# Minibinder substitutions against a bacterial C-methyltransferase domain-containing protein

The surface this binder covers is mostly helical. It runs along the N-terminal stretch of the target and takes in part of a later helix and a loop, exposing a mix of aromatic, aliphatic and charged side chains. The target is a bacterial C-methyltransferase domain-containing protein, possibly just one domain of it, and the binder is a helical minibinder of 81 residues. Nothing here comes from an assay: all structures and effects on binding are a model's predictions.

Target sequence: MANVSRLMYSRFQETLHYYHYTKDLLTAYLIKLYQQGEKTINIYGTGQLAEITYYAGIGTPLKLNAIISDDPSKEKFLGQQTISIENFLSQYSNYHNLSNQKIIILSTNNPERLTKEINKYKNISKNIKIINIESVLKTIT

Starting binder: SELSPNQRRFVERMVEAIERLSGRLSPEERRMLRRVLEKGLRLAEEGVEDPFSYFSPEERRAIFAYQDLLSSPEFERYLFQ

Predicted structure:
Amino acid sequence: MANVSRLMYSRFQETLHYYHYTKDLLTAYLIKLYQQGEKTINIYGTGQLAEITYYAGIGTPLKLNAIISDDPSKEKFLGQQTISIENFLSQYSNYHNLSNQKIIILSTNNPERLTKEINKYKNISKNIKIINIESVLKTIT
Amino acid sequence: SELSPNQRRFVERMVEAIERLSGRLSPEERRMLRRVLEKGLRLAEEGVEDPFSYFSPEERRAIFAYQDLLSSPEFERYLFQ
């Protein structure tokens, strides 16, 4: 009984290993981001890495503001409404008191389209920092 | 892919451990955690490549909420003492 139960537990833990490990690494990174003075983050993407990044952020004091999606069929992600790149950027461009705010976007997709859209909003583009999550993970591991 | 009686008993021990170590679970929480743990064992037995793709967003939220507990020495001690 005990040996069979330990094997089941071990297999169960191995099944969760990648997800737990990646989440813990990102949580540590995001805590450092908070300690450096950042308060709010946004996530670009709705895939597996976006999901892991979302849950890593929940374990930190950072406020998760928006989930930005290129896919119009993904109106919701993890029970949260998503927002298009255009609508996200025009919210900041349209409010003068917000145009000076530093905007952190954690990119879990290739940021090529995001970057192209940001460049259309010159008044806020210099205040937007894109952090490529795959690059963060490669640096840490 | 159906769990054996021993596997079902082990899932019930895991649910009991979660409740003992984190506090009483609502009937809905208990039912959802049982489902998550049962599915996790099935996926591990089958050796699937991307097990998280088989969980709903709500199920994954539960996994993340309890991951530290599920990996803790206290949880393992409860299961195997």

Substitutions always refer to the binder. Each variant is built on the best design so far, the incumbent, and compared with it. The first incumbent is the starting binder, which the model cannot place on the target with confidence.

## G40F and Q67L

The predicted affinity of the G40F/Q67L variant, set against the starting binder, comes out ahead. In helix 2, F40 puts a ring where glycine has no side chain, and lies against target F12, T15 and L16. In helix 3, L67 replaces a polar amide and nestles among target L16, Y19, H20 and K23. Added nonpolar surface plausibly anchors both helices, though the shares of the two substitutions cannot be separated. Both carry forward.

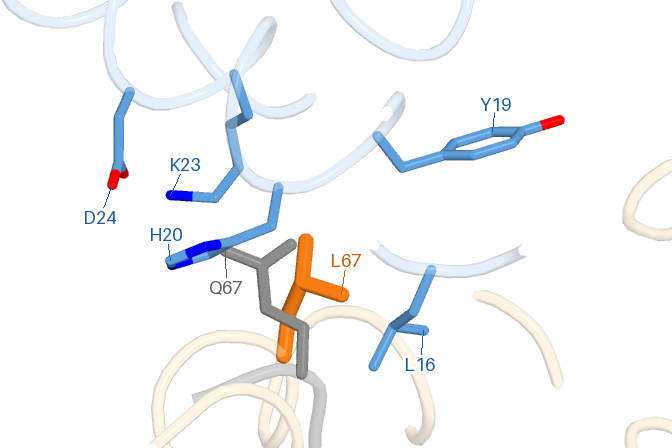
Q67L beside target L16, Y19, H20, K23 and D24, with the old side chain in gray, the new one in orange and target residues in blue. The close-ups each come from a single predicted structure, whose polar contacts are dashed; some don't hold up in repeat predictions, and the text doesn't count them.

## E45P and F80R

With E45P and F80R, predicted binding comes out weaker than for the incumbent. E45 in helix 2 forms a salt bridge with target R11, which proline only grazes, and proline may also strain the helix. F80 in helix 4 rests against target S5, R6 and Y9, whereas arginine brings a positive charge close to R6. Binder Q7 also loses target M8. Either substitution could explain the decline, and neither is kept.

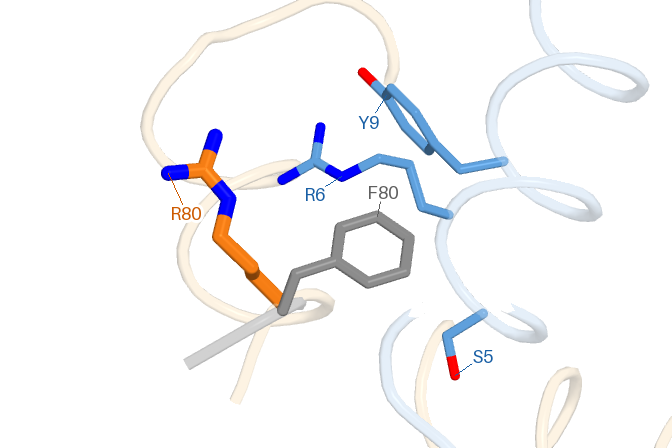
F80R with target S5, R6 and Y9.

## M14F and L41F

M14F with L41F is predicted to be favorable for binding the target. Position 14 in helix 1 touches target F12 as either methionine or phenylalanine. In helix 2, L41 meets only target M8, while F41 reaches F12 as well, so aromatic rings now gather around that target residue.

The following binder loop also engages: the backbones of V48 and E49 hydrogen-bond to target R11, and D50 settles against target Y19, although binder F40 gives up target L16. The gain may come from the rings, the loop or both. The pair joins the incumbent.

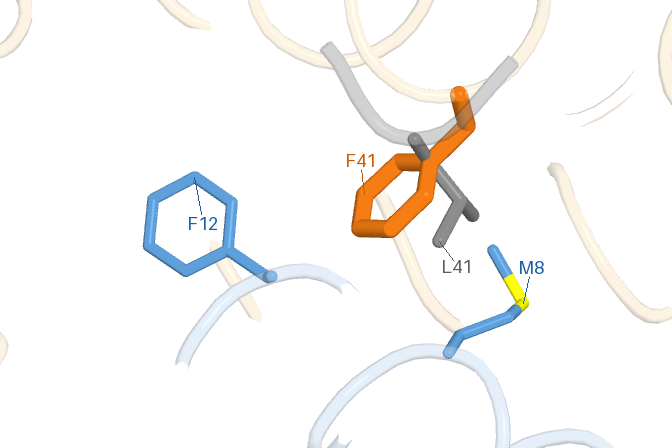
L41F with target M8 and F12, the old binder laid onto the new pose.

## F41I and D50Y

Should the binder carry F41I and D50Y, its affinity for the target is expected to fall sharply. The model no longer finds a reliable binding arrangement, so only the old contacts can be read. F41 covers target M8 and F12, which the shorter, branched isoleucine may fail to span. Loop residue D50 hydrogen-bonds to target Y19, and a bulky tyrosine may not fit there. Which matters more is unresolved, and the incumbent stays.

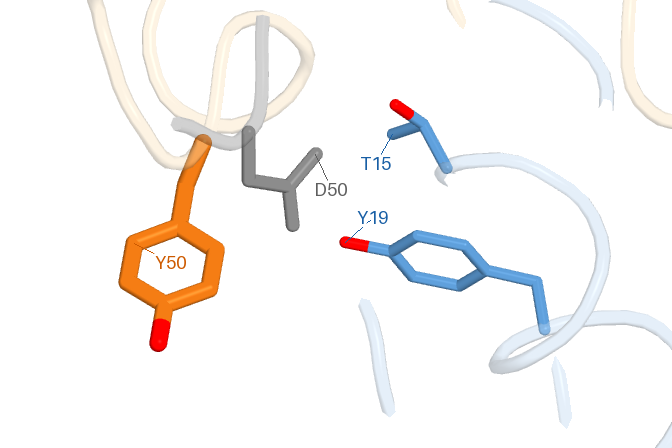
D50Y with target T15 and Y19, the variant laid onto the earlier design's pose.

## P51R

Predicted affinity for P51R is severely compromised. Binder P51, in the loop, only brushes target R11 and T15. Arginine gains a hydrogen bond to T15 but places a like charge near R11. Binder F40 now touches R11, while A44 loses it and the V48 and E49 backbone hydrogen bonds disappear. Repulsion is one likely cause, and the rigid proline may also help shape the loop. P51 is retained.

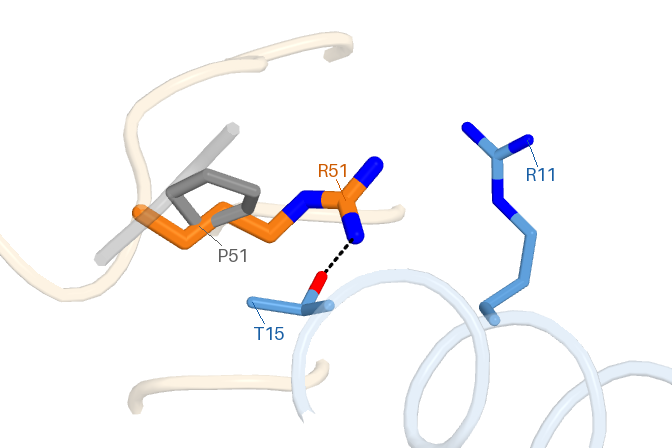
P51R with target R11 and T15.

## F40K

The computed affinity of the F40K variant comes out far behind the incumbent's. Lysine still touches target F12 and adds hydrogen bonds to its backbone and to target T15. Binder E45 gains a salt bridge with target R11, and binder P51 moves against T15. However, the loop loses its backbone hydrogen bonds to R11 and the one from D50 to target Y19. A flexible, charged chain appears to be a poor stand-in for a ring on this nonpolar patch, so F40 stays.

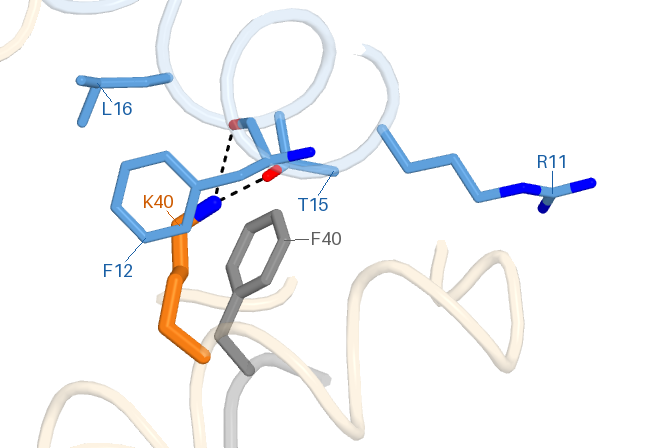
F40K with target R11, F12, T15 and L16.

## S71E

With S71E, modelled binding comes out weaker than for the incumbent. S71 in helix 3 touches target H20. Glutamate hydrogen-bonds to H20 and extends to target L16 and H17, so the contacts alone do not explain the decline. One possibility is the cost of partly burying a charge beside a leucine. Serine is kept.

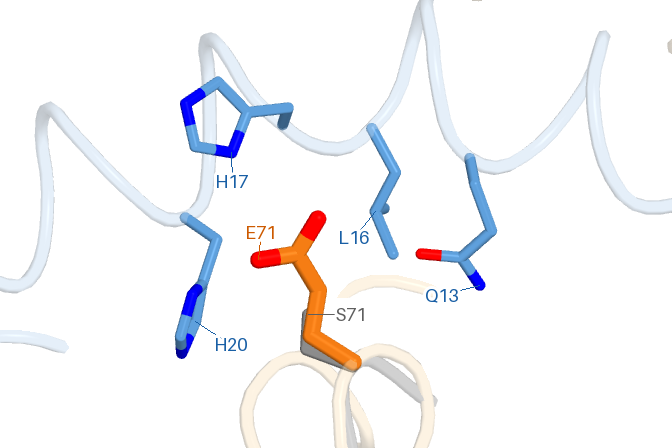
S71E with target Q13, L16, H17 and H20.

## F40M and F64H

Together, F40M and F64H are predicted to be strongly unfavorable. Methionine keeps the contacts of F40 with target F12 and T15. In helix 3, histidine keeps those of F64 with target Y19 and Y55 and adds a hydrogen bond to target E51. The losses lie elsewhere: binder F10 leaves target Y9, and the loop backbone releases target R11. Smaller replacements may support the interface less well than the phenyl rings, but neither can be blamed alone. Both are dropped.

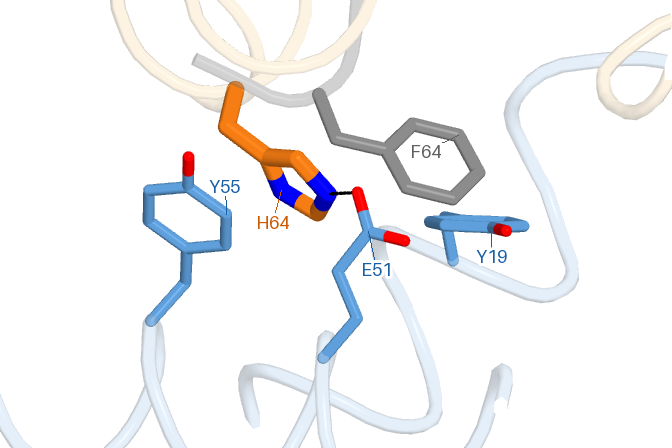
F64H with target Y19, E51 and Y55.

## F40Y

Should the binder carry F40Y, its predicted affinity will hold roughly steady. Tyrosine preserves the ring against target F12 and T15 and adds hydrogen bonds to T15 and to the side chain and backbone of target R11. These bring no clear gain, perhaps because they only repay the hydroxyl's lost bonds to water. Alongside the lysine and methionine variants, this suggests that the ring is what position 40 needs. The incumbent keeps phenylalanine.

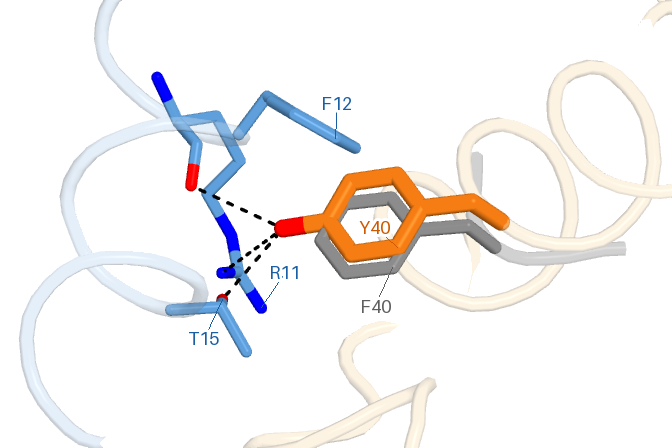
F40Y with target R11, F12 and T15.

## L67W

For L67W, expected affinity is badly compromised. Leucine fits among target L16, Y19, H20 and K23, whereas tryptophan retains only Y19 and K23. Neighboring binder D68 shifts away from the like charge of target D24 but loses its hydrogen bond to H20. The indole seems too large for the site and may displace helix 3. L67 remains.

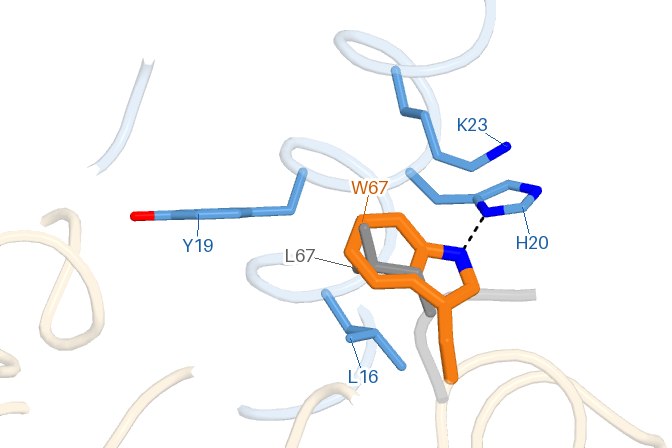
L67W with target L16, Y19, H20 and K23.

## D68Y

Set against the incumbent, the predicted affinity of the D68Y variant comes out far behind. D68 in helix 3 hydrogen-bonds to target H20 and forms a salt bridge with target K23, while tyrosine makes no lasting contact. Binder I63 gains target F12, but in the loop D50 loses target Y19 and the F52 backbone loses its hydrogen bond to target Q48. Aspartate's polar pairings evidently outweigh any repulsion from target D24, and it stays.

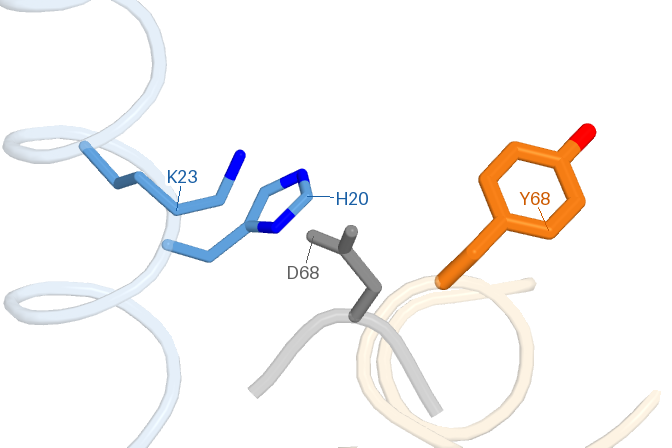
D68Y with target H20 and K23.

## F14E and S71D

With F14E and S71D, binding is predicted to be much weaker than for the incumbent, and the binder can no longer be placed reliably. F14 normally lies against target F12, where a carboxylate would be a poor partner. S71D puts an acid where serine meets target H20, and glutamate has already fared worse there. Either or both may be responsible, and neither carries forward.

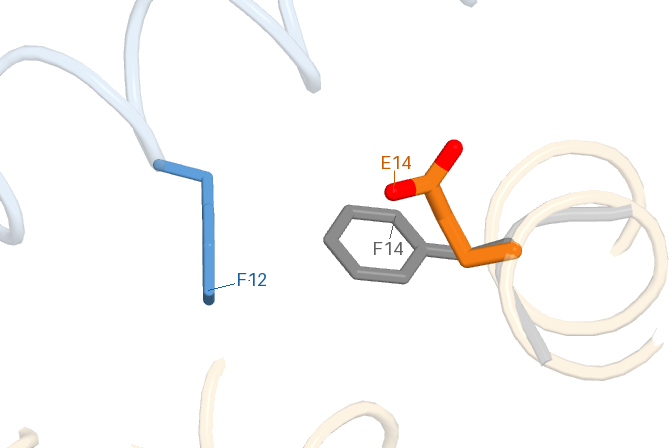
F14E with target F12, the variant laid onto the earlier design's pose.

## L67V

L67V is computed to be unfavorable for binding. Valine still touches target L16, H20 and K23 but falls short of Y19. Binder I63 and F64 pick up target F12 and L16 respectively, while the loop loses its hold on target Y19 and Q48. Taken with tryptophan, this suggests a site sized for leucine, which is retained.

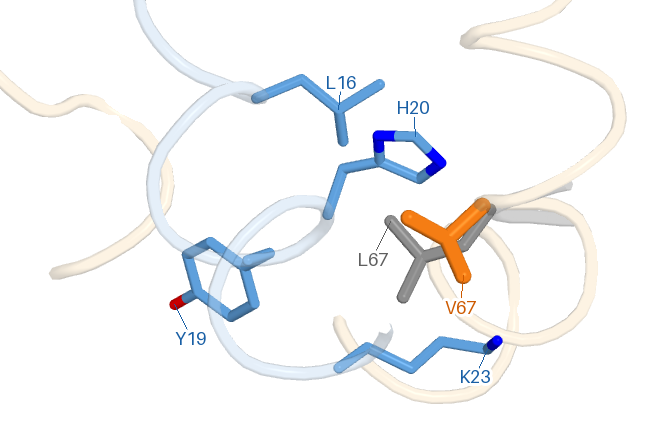
L67V with target L16, Y19, H20 and K23.

## P51E and R60Y

Should the binder carry P51E and R60Y, the model expects its affinity to fall steeply. Glutamate in the loop turns proline's glancing contact with target R11 into a salt bridge. In helix 3, R60 lies along target Q48 and forms a salt bridge with target E51, which tyrosine scarcely reaches.

Binder F40 and I63 gain contacts, but A44, D50 and F52 lose their packing against target R11, Y19 and L16 respectively. The new salt bridge does not rescue the pair, and the cost could lie in losing the arginine, the proline or both. The incumbent is unchanged.

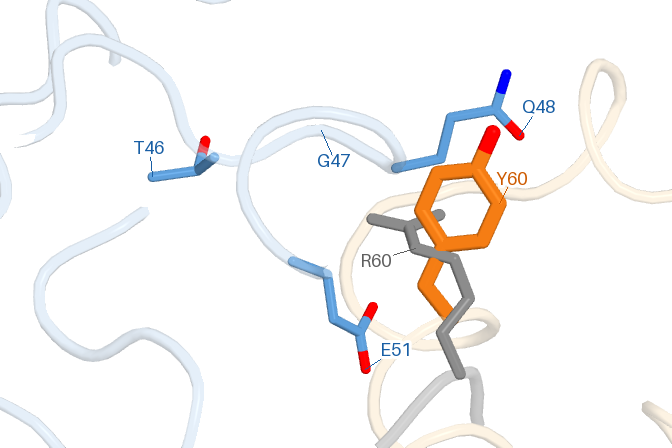
R60Y with target T46, G47, Q48 and E51.

## R61M

Predicted affinity for R61M is improved. Position 61 in helix 3 touches target L78 before and after, and the only other change is that the binder F52 backbone loses its hydrogen bond to target Q48. No new contact accounts for the gain. A reasonable inference is that methionine suits a leucine neighbor better, offering a long nonpolar chain without arginine's charge. R61M enters the incumbent.

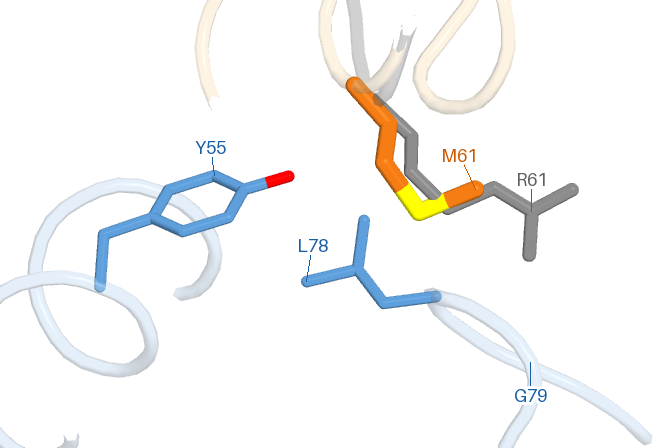
R61M with target Y55, L78 and G79.

## R60H and S71T

The modelled affinity of the R60H/S71T variant comes out far behind the incumbent's. Histidine hydrogen-bonds to target E51 and touches target Y55, but gives up arginine's salt bridge and its contact with target Q48. Threonine keeps serine's contact with target H20 and adds L16, while binder D68 moves away from target D24 and loses its hydrogen bond to H20. The missing salt bridge and crowding at position 71 are both plausible causes. Neither substitution is kept.

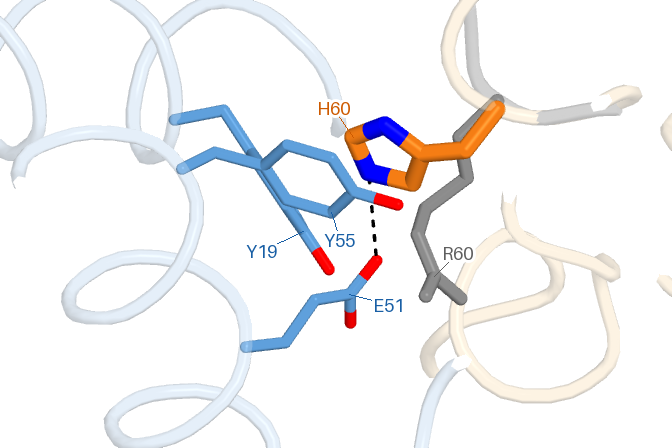
R60H with target Y19, E51 and Y55, the old binder laid onto the new pose.

## The resulting design

The best design overall carries M14F, G40F, L41F, R61M and Q67L. It is predicted to bind far better than the starting binder, with a confidently modelled interface.

Final binder: SELSPNQRRFVERFVEAIERLSGRLSPEERRMLRRVLEKFFRLAEEGVEDPFSYFSPEERMAIFAYLDLLSSPEFERYLFQ

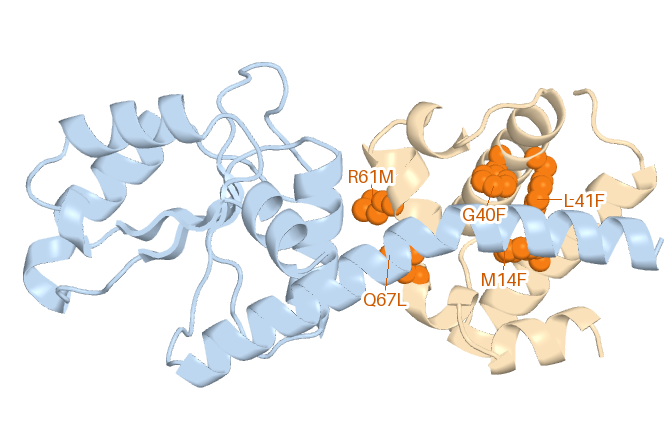
The final complex, with the target in pale blue, the binder in pale orange and the side chains that differ from the start as orange spheres.

## What this target wants from a binder

The predictions favor a nonpolar center around target M8, F12, T15 and L16, covered by binder F14, F40 and F41 with support from L37, F52 and L70. Position 40 does best with an aromatic ring, either phenylalanine or tyrosine. Along helix 3, they favor leucine at 67 over a larger or smaller side chain, and methionine over arginine at 61, beside target L78. Binder F64 against target Y19 and Y55, and F80 against target S5, R6 and Y9, also look worth keeping, though each is changed only as part of a pair.

Around this center, the favored design pairs binder D68 with target H20 and K23 and, on evidence from paired substitutions, binder R60 with target E51. Its loop keeps P51, offers backbone hydrogen bonds to target R11 and sets D50 against target Y19. Position 71 fares best as a small serine.

The predictions argue against charges on the target F12 patch, positive side chains next to target R11 and probably R6, and changes that loosen the loop. Extra hydrogen bonds alone are a poor guide, since several variants gain them and still lose predicted affinity.